Target, the B5 domain of the phenylalanine--tRNA ligase beta subunit from Chlamydia muridarum: SDPLSLNIRPKTLKRLLDLSLSPSEIAEKLSPLGFQTIAEESSVRVEVPLYRHDIQEETDLVEEICRTTPFVQKTQKILP

Starting antibody Fv: VH: EVQLVQSGAEVKKPGASVKVSCKASGYTFTYDTMHWVRQAPGQGLEWIGGIYLSAGIAFYRRKFQGRVTMTADTSTSTVYMELSSLRSEDTAVYYCARFGGIDDPDDDYWGQGTLVTVSS VL: DVQVTQSPSSLSASVGDRVTITCRSSQSLETFVGIDRLSWYLHKPGKAPQLLIYEASNRASGVPDRFSGSGSGTDFTLTISSLQPEDFATYYCQQKKSRIRTFGQGTKVEIK

Computed backbone of the complex, before any changes:
């Protein structure tokens, strides 16, 4: 079957993690984790490896960035 | 302004298939998920499935697996849901919907609904 | 699948009453950032469902402040602080934690 393709947006990372990342910076954080990425104007298209059954939505990709970004402490509710 | 416009009402016989369309306007079609929800008379809202628009990959509630097919045509900004082997209990109003995502959590858009009647 | 169950299935109340509807999930709806992926919808016959509350406690745009949501994890509540005649409708919770969305069975609110 075809791999799942998802999008992750700088706007989402700003909202959830207060991180200001460009599409190319997002792609650079995800590629070493095994995702194939294409940076676009306002989002990153991400092909999810078939073995990553845990990645089903954009928020799962946000979690991967959070896990791998030094000094990000977003385990508490900080949104309004 | 985002609008989801669905095809018109359908009357079908048991055993037939129906294909409902949902055309999006004012919306960047390719990076989101379109969902389908139905409500049979006297029943609650029932989620049927969704389709990732960029990949054209659909996922369905187990109950509908094998009878439903969702497809997307990005050139016309239109999503289709086809339900086969129709039964009287499939009589319902069918909605396409874009649920607010994690980035725009209050941006819900729903089609006007399509009545599908299955009668012998 | 993540199941959500509403209580009660129906209720009758008078204008001005405080109405409380509960939604219980079979698993936690909280994401890693502490956001609960639960929405509340209002549905009237002949109209598309209307989002009332997103992320458990935030009112959607244009929703009157008599509507409020609370709860976290697996237990959630929708409260209408002073029921109005236009609030006659069926209310649904919806979990958005899983890509397989599920709705509660609905709570029909009838005005006495």
């Amino acid at each position: 079957s075809d791999p799942l393709s998802l999008n992750i947006r700088p706007k989402t990372l700003k909202r959830l993690l207060d991180l200001s990342l460009s599409p190319s910076e997002i792609a650079e954080k995800l590629s070493p984790l095994g995702f194939q990425t294409i940076a676009e104007e306002s989002s990153v298209r991400v092909e999810v490896p078939l073995y990553r059954h845990d990645i089903q939505e954009e928020t799962d990709l946000v979690e991967e960035i959070c896990r791998t970004t030094p000094f990000v402490q977003k385990t508490q509710k900080i949104l309004p | 302004e985002v609008q989801l416009v669905q095809s018109g009402a359908e009357v079908k016989k048991p055993g037939a298939s129906v294909k409902v369309s949902c055309k999006a306007s004012g919306y960047t079609f390719t990076y989101d998920t379109m969902h389908w929800v139905r409500q049979a008379p006297g029943q609650g809202l029932e989620w049927i499935g969704g389709i990732y628009l960029s990949a054209g990959i659909a996922f369905y509630r187990r109950k509908f697996q094998g009878r439903v097919t969702m497809t997307a045509d990005t050139s016309t900004s239109t999503v289709y849901m086809e339900l086969s082997s129709l039964r009287s209990e499939d009589t319902a109003v069918y909605y396409c919907a874009r649920f607010g995502g994690i980035d725009d959590p209050d941006d819900d858009y729903w089609g006007q609904g399509t009545l599908v009647t299955v009668s012998s | 699948d993540v199941q959500v169950t509403q209580s009660p299935s129906s209720l009758s109340a008078s204008v001005g009453d405080r109405v409380t509807i509960t939604c219980r999930s079979s698993q936690s709806l909280e994401t890693f950032v502490g956001i609960d992926r639960l929405s509340w919808y209002l549905h009237k016959p002949g109209k598309a469902p209307q989002l009332l509350i997103y992320e458990a406690s935030n009112r959607a745009s244009g929703v009157p402040d008599r509507f409020s949501g609370s709860g976290s994890g697996t237990d959630f509540t929708l409260t209408i602080s002073s029921l109005q005649p236009e609030d006659f409708a069926t209310y649904y919770c919806q979990q958005k934690k899983s890509r397989i969305r599920t709705f509660g069975q609905g709570t029909k609110v009838e005005i006495k």

The site combines helical, strand and loop residues of the target. One helical stretch carries basic Lys11 and Arg15 beside hydrophobic Leu16, and another carries Glu58, Thr59, Glu63, Cys66 and Arg67. Strands supply Ser5, Leu6, Asn7 and Arg45, while loops supply Asp2 to Leu4, Arg9, Gln56 and Glu57. Numbering runs sequentially along each chain rather than following an antibody scheme.

Every structure and binding effect here comes from computed models of the complex, not from measurement. Each step compares a variant with the template, the best design so far. The first template is the starting Fv, which has no reliable placement on the target.

## Step 1: Heavy-chain 54

With heavy-chain p.Ser54Asn in CDR-H2, predicted binding stays about the same. The new amide hydrogen-bonds to the backbone of target Ser5, but the unsettled starting pose offers no serine contacts for comparison. The bond brings no evident advantage, and the template keeps serine.

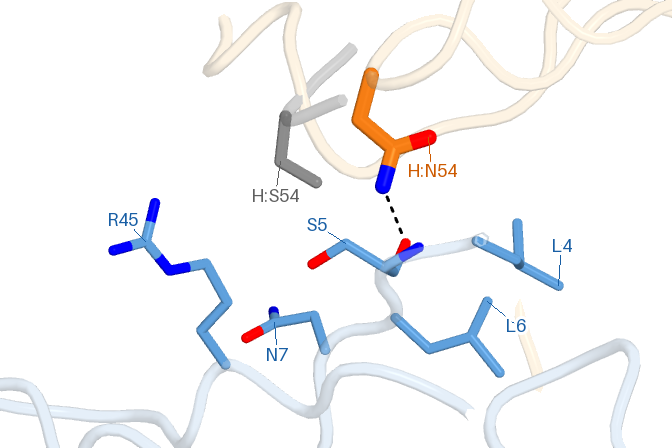
Heavy-chain p.Ser54Asn near target Leu4, Ser5, Leu6, Asn7 and Arg45, with the old side chain gray, the new one orange and target residues blue. These views use one predicted model apiece and draw its polar contacts as dashes; the text counts only contacts that most of the models share.

## Step 2: Light-chain 96

Light-chain p.Lys96Asn in CDR-L3 is predicted to bind worse. A long, positive side chain becomes a short, neutral one. Neither design has a dependable pose, so contacts cannot explain the difference. Lysine stays.

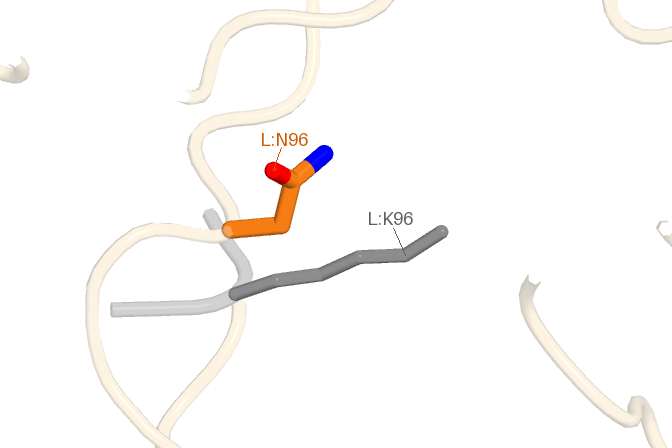
Light-chain p.Lys96Asn, with no target residue near enough to be drawn.

## Step 3: Light-chain 33 and 98

With light-chain p.Val33Leu/p.Ser98Lys, the modelled interface improves. The Fv now has a defined pose, in which Leu33 of CDR-L1 rests against target Leu16 and Lys98 of CDR-L3 forms a salt bridge with target Asp60. Longer hydrophobic reach and complementary charge could both help, but their shares cannot be separated. Both changes enter the template.

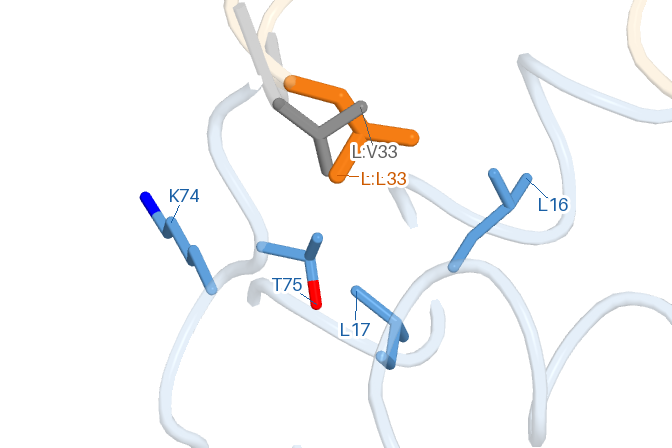
Light-chain p.Val33Leu with target Leu16, Leu17, Lys74 and Thr75.

## Step 4: Heavy-chain 57 and 103

Heavy-chain p.Ile57Tyr/p.Asp103Arg is predicted to bind far worse and is dropped. In the template, Ile57 of CDR-H2 lies against target Leu4, and Asp103 of CDR-H3 pairs with target Arg9. The variant has no reliable pose. An arginine facing this basic patch is plausibly repelled, although the bulkier tyrosine may also fit poorly.

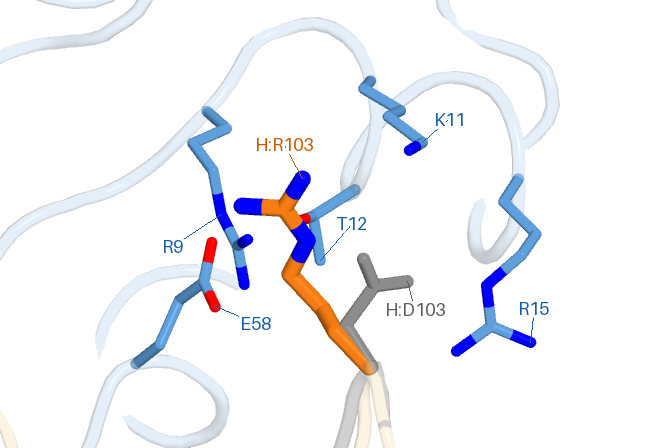
Heavy-chain p.Asp103Arg, laid onto the earlier design's pose, with target Arg9, Lys11, Thr12, Arg15 and Glu58.

## Step 5: Heavy-chain 55

Heavy-chain p.Ala55Asn in CDR-H2 improves the modelled interface. Alanine only grazes target Pro3 and Leu4, whereas asparagine hydrogen-bonds to the Pro3 backbone. An amide seems well suited to the exposed backbone of this loop. Light-chain Lys98 also gains a hydrogen bond to the backbone of target Asp54. The change is carried forward.

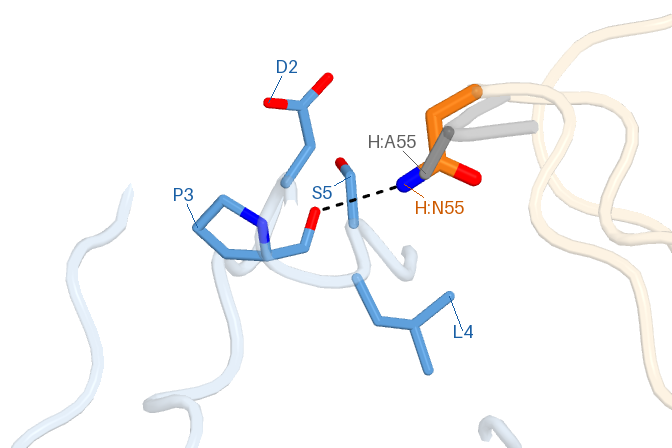
Heavy-chain p.Ala55Asn beside target Asp2, Pro3, Leu4 and Ser5.

## Step 6: Light-chain 36 and 101

After light-chain p.Asp36Tyr/p.Arg101Asn, the modelled interface deteriorates sharply. The template has salt bridges from Asp36 of CDR-L1 to target Lys77 and from Arg101 of CDR-L3 to target Glu57. Neutral replacements can form neither, and the Fv loses its defined placement. One or both charge pairs probably matter, and the template stands.

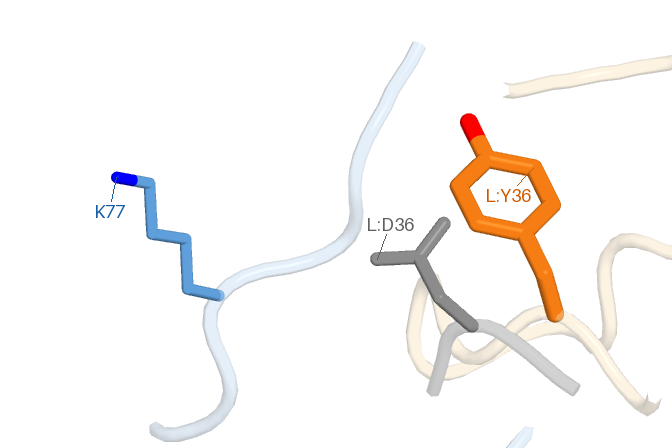
Light-chain p.Asp36Tyr with target Lys77.

## Step 7: Heavy-chain 57 and 102

Heavy-chain p.Ile57Arg/p.Ile102Thr leaves predicted binding essentially unchanged. Arginine turns a glancing contact with the target's N-terminal loop into a hydrogen bond to the Asp2 backbone. In CDR-H3, threonine keeps isoleucine's backbone bond to target Arg15 and its contact with Thr59, but trades packing against Leu16 for a hydrogen bond to Glu58.

Elsewhere, light-chain Glu55 gains a salt bridge with target Arg15, while heavy-chain Tyr52 loses its packing against target Gln56. Gains and losses appear to cancel, and neither change is kept.

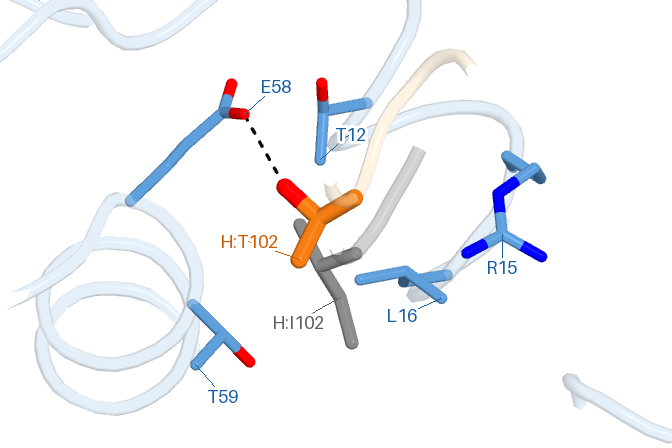
Heavy-chain p.Ile102Thr among target Thr12, Arg15, Leu16, Glu58 and Thr59.

## Step 8: Heavy-chain 103, light-chain 96

The combination heavy-chain p.Asp103Trp/light-chain p.Lys96His is predicted to bind worse. The template's aspartate forms salt bridges with target Arg9, Lys11 and Arg15; tryptophan lies against the latter two without balancing their charge. Histidine loses lysine's faint contact with target Glu57, and light-chain Arg101 loses its bridge to that residue. Lost charge pairing is a likely cause, though either change could be responsible. Both are discarded.

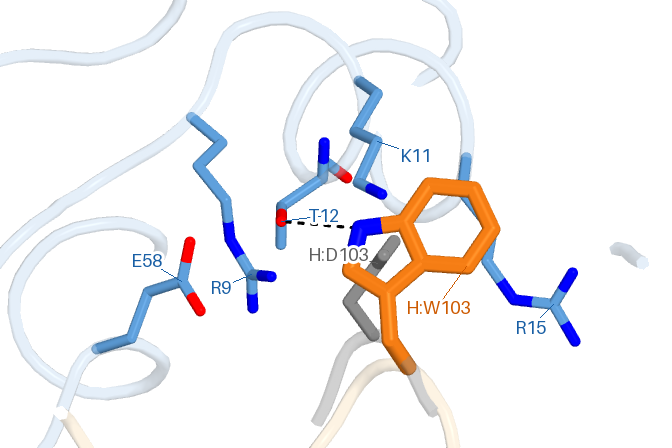
Heavy-chain p.Asp103Trp with target Arg9, Lys11, Thr12, Arg15 and Glu58.

## Step 9: Heavy-chain 52

Heavy-chain p.Tyr52Leu in CDR-H2 makes the modelled interface deteriorate severely. Tyrosine sits against target Leu4, Leu6 and Gln56 and hydrogen-bonds to the Gln56 backbone. With leucine, no trustworthy pose emerges. This single change suggests that hydrophobicity alone is insufficient, and that the ring, its hydroxyl or both are needed. Tyrosine remains.

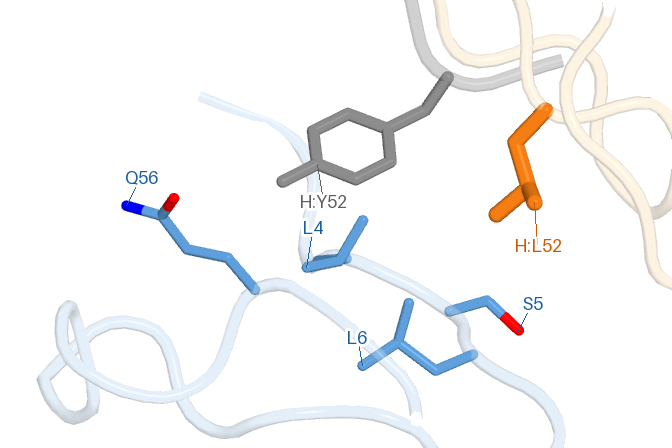
Heavy-chain p.Tyr52Leu near target Leu4, Ser5, Leu6 and Gln56.

## Step 10: Light-chain 34

With light-chain p.Gly34Arg in CDR-L1, the Fv is predicted to bind better. Glycine merely brushes target Lys77, while arginine packs against Ile78 near the target's C-terminus. It forms no salt bridge, so its reach may matter more than its charge. Heavy-chain Tyr31 gains contact with target Leu6, although heavy-chain Asp103 loses its bridge to target Arg9. This variant becomes the template.

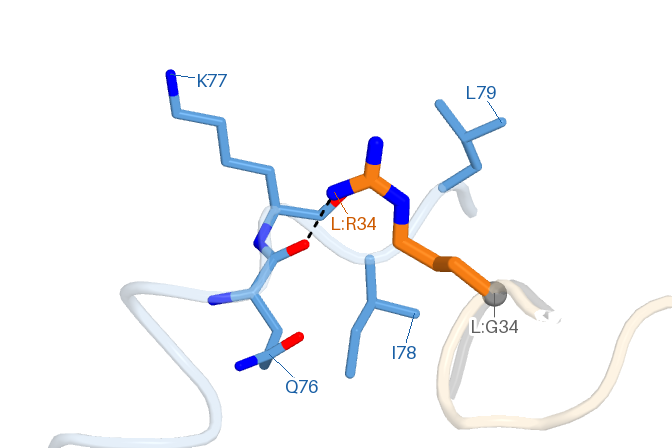
Light-chain p.Gly34Arg beside target Gln76, Lys77, Ile78 and Leu79.

## Step 11: Light-chain 99

Light-chain p.Arg99Ala in CDR-L3 is predicted to bind worse and is not retained. Alanine preserves both the backbone hydrogen bond and the packing with target Gln56, so local contacts do not explain the result. The cost may be indirect: heavy-chain Tyr31 loses contact with target Leu6 and Arg45, and light-chain Lys98 loses its bond to target Asp54.

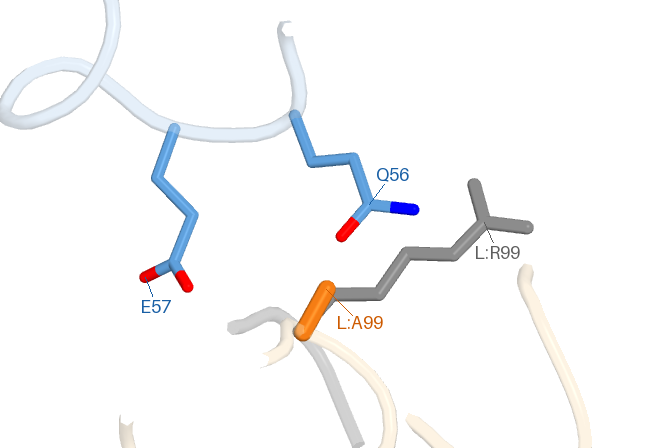
Light-chain p.Arg99Ala with target Gln56 and Glu57.

## Step 12: Light-chain 31

Under light-chain p.Thr31Lys in CDR-L1, the modelled interface deteriorates greatly. Threonine hardly touches target Glu63, while lysine makes a salt bridge with target Asp60. However, neighbouring light-chain Phe32 moves from target Cys66 and Arg67 to Thr59 and Val62, and heavy-chain Tyr52 stops packing against target Gln56. The new charge pair apparently cannot pay for the rearranged packing, so threonine stays.

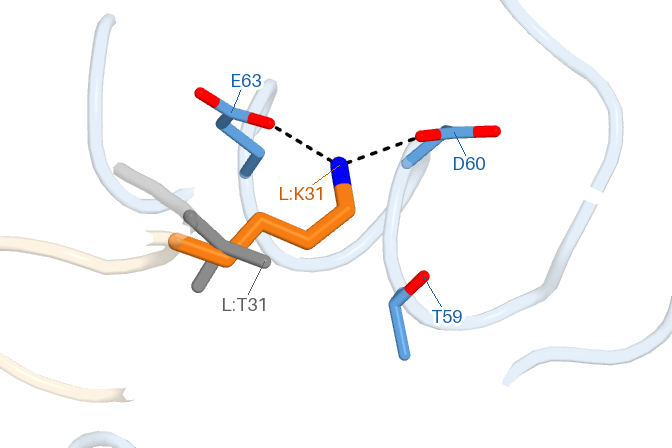
Light-chain p.Thr31Lys near target Thr59, Asp60 and Glu63.

## Step 13: Light-chain 33 and 101

Light-chain p.Leu33Asp/p.Arg101Trp is predicted to bind much worse. In the template, the leucine lies across target Val62, Glu63 and Cys66, and the arginine pairs with target Glu57. The variant cannot be placed with confidence. Aspartate would bring negative charge beside target Glu63, and tryptophan cannot keep the salt bridge. Either could account for the decline, and neither is adopted.

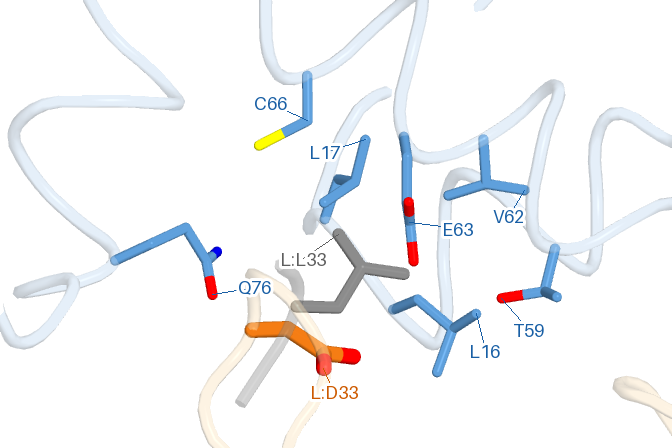
Light-chain p.Leu33Asp, laid onto the earlier design's pose, with target residues including Leu16, Val62, Glu63 and Cys66.

## Step 14: Light-chain 99 again

With light-chain p.Arg99Glu, the modelled interface deteriorates steeply. Arginine's backbone bond and packing with target Gln56 give way to an uncertain pose. Removing the positive charge with alanine costs less than reversing it, which is consistent with repulsion from nearby target Glu57. The template keeps arginine.

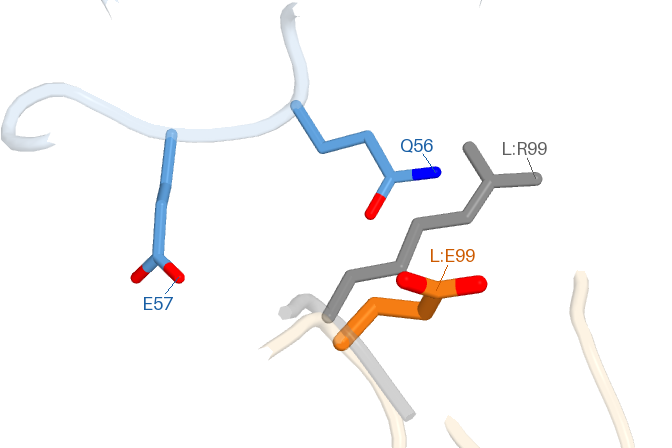
Light-chain p.Arg99Glu with target Gln56 and Glu57.

## Step 15: Heavy-chain 102, light-chain 34

Heavy-chain p.Ile102Asn/light-chain p.Arg34Asp is predicted to bind worse. Like threonine in step 7, asparagine keeps the backbone bond to target Arg15 and gains a hydrogen bond to Glu58 but leaves Leu16. Aspartate loses arginine's contact with target Ile78. Meanwhile, heavy-chain Asp103 gives up its bridges to target Lys11 and Arg15 and pairs with Arg9. Lost packing and altered charge pairing may both contribute, and the template is unchanged.

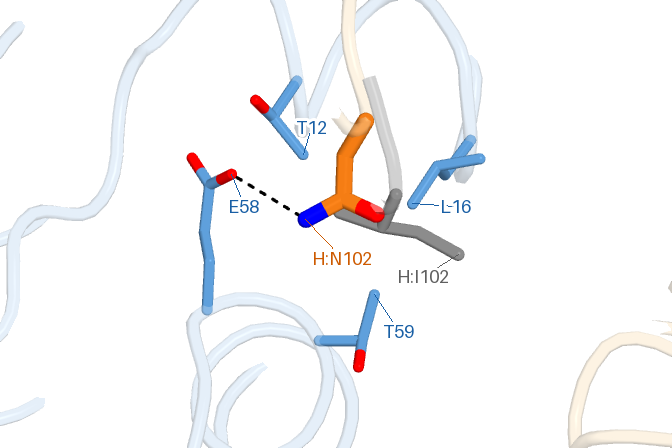
Heavy-chain p.Ile102Asn among target Thr12, Leu16, Glu58 and Thr59.

## Step 16: Heavy-chain 101, light-chain 33

With heavy-chain p.Gly101Val/light-chain p.Leu33Ser, the modelled interface improves. In CDR-H3, valine rests against target Thr59, where glycine has no stable contact. Serine gives up leucine's contact with target Val62 but keeps Cys66, and hydrogen-bonds to Glu63 through both backbone and side chain.

The pose also shifts. Heavy-chain Ile102 gains packing against target Lys11 and Thr12 but loses its backbone bond to Arg15, and heavy-chain Asn55 loses its bond to target Pro3. Added packing and a hydroxyl suited to an acidic partner are both plausible benefits, though neither is isolated. Both changes join the template.

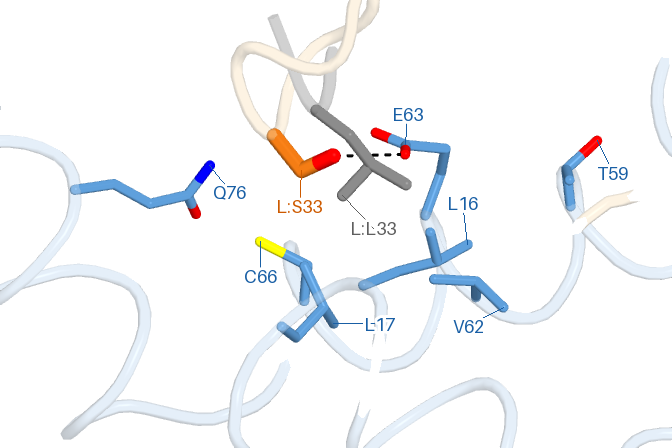
Light-chain p.Leu33Ser with target residues including Leu16, Thr59, Val62, Glu63 and Cys66.

## Step 17: Light-chain 31 and 96

Light-chain p.Thr31Leu/p.Lys96Arg is predicted to bind worse and is set aside. The template's threonine now hydrogen-bonds to target Glu63; leucine has no hydroxyl and rests against target Thr59 instead. Arginine, like lysine, only skims target Glu57. The pose moves, and heavy-chain Val101 loses contact with target Thr59. The missing hydrogen bond is a reasonable suspect, but an effect of the arginine cannot be excluded.

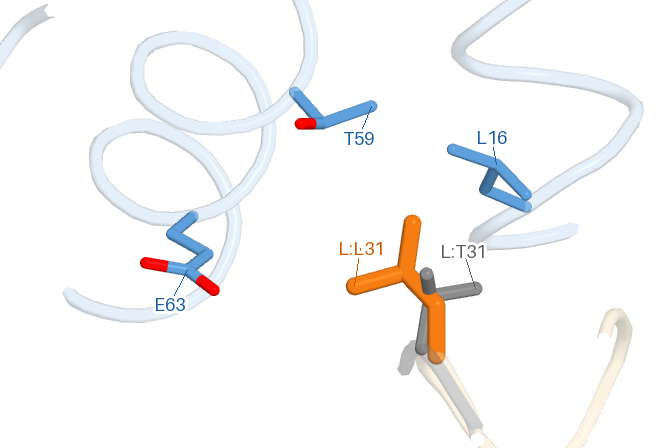
Light-chain p.Thr31Leu, with the old binder laid onto the new pose, near target Leu16, Thr59 and Glu63.

## Step 18: Heavy-chain 103, light-chain 37

Following heavy-chain p.Asp103Glu/light-chain p.Arg37Leu, the modelled interface deteriorates. The longer glutamate forms a salt bridge with target Arg9 but lacks aspartate's backbone bond to Arg15. In CDR-L1, leucine loses arginine's packing against target Thr59, and heavy-chain Val101 also leaves that residue. Side-chain length may matter at either changed position. Neither change is kept.

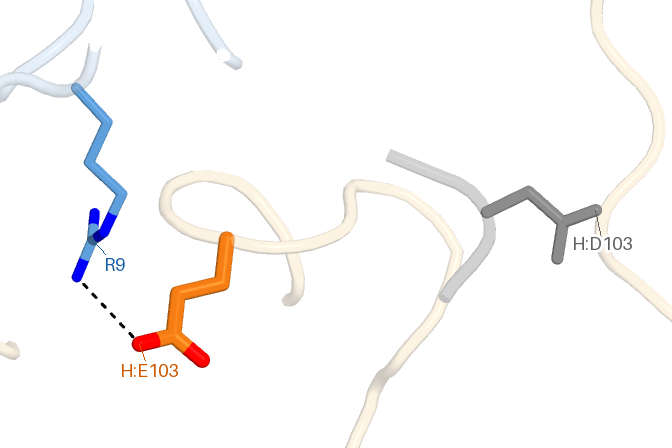
Heavy-chain p.Asp103Glu, with the old binder laid onto the new pose, beside target Arg9.

## The resulting design

The best design is the template from step 16: VH: EVQLVQSGAEVKKPGASVKVSCKASGYTFTYDTMHWVRQAPGQGLEWIGGIYLSNGIAFYRRKFQGRVTMTADTSTSTVYMELSSLRSEDTAVYYCARFGVIDDPDDDYWGQGTLVTVSS VL: DVQVTQSPSSLSASVGDRVTITCRSSQSLETFSRIDRLSWYLHKPGKAPQLLIYEASNRASGVPDRFSGSGSGTDFTLTISSLQPEDFATYYCQQKKKRIRTFGQGTKVEIK

It carries heavy-chain p.Ala55Asn/p.Gly101Val and light-chain p.Val33Ser/p.Gly34Arg/p.Ser98Lys. Its interface is confidently modelled, and it is predicted to bind far better than the start. Heavy-chain Asn55 and light-chain Arg34 and Lys98 are not among its steady contacts, so their earlier roles may not persist in the shifted pose.

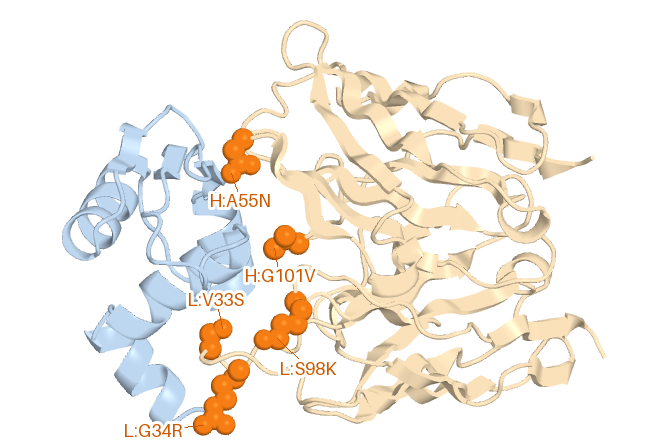
The whole final complex, with the target pale blue, the binder pale orange and side chains that differ from the start as orange spheres.

## What the predictions favor

On the heavy chain, the predictions favor aromatic residues against the target's N-terminal segment. Tyr52 spans target Leu4 and the Gln56 backbone, while Tyr31, which is never varied, covers target Ser5 to Asn7 and Arg45. In CDR-H3, they favor hydrophobic Val101 and Ile102 against target Thr59 and the Leu16 helix, although threonine at 102 is tolerated in one pair. Acidic residues follow: heavy-chain Asp103 bonds through its backbone to target Arg15, and heavy-chain Asp104 and Asp107 pair with target Lys11 and Arg9, respectively.

On the light chain, they favor small hydroxyl side chains at 31 and 33 for target Glu63, with Phe32 between them lying against target Cys66 and Arg67. Arginines at light-chain 37, 99 and 101 meet target Thr59, Gln56 and Glu57, respectively.

Single changes argue most clearly against leucine at heavy-chain 52, lysine at light-chain 31, asparagine at light-chain 96, and alanine or especially glutamate at light-chain 99. Paired changes suggest, less firmly, keeping heavy-chain Asp103 and light-chain Arg101 and avoiding acidic residues at light-chain 33 and 34. The predictions also disfavor a new salt bridge that comes at the expense of the surrounding packing.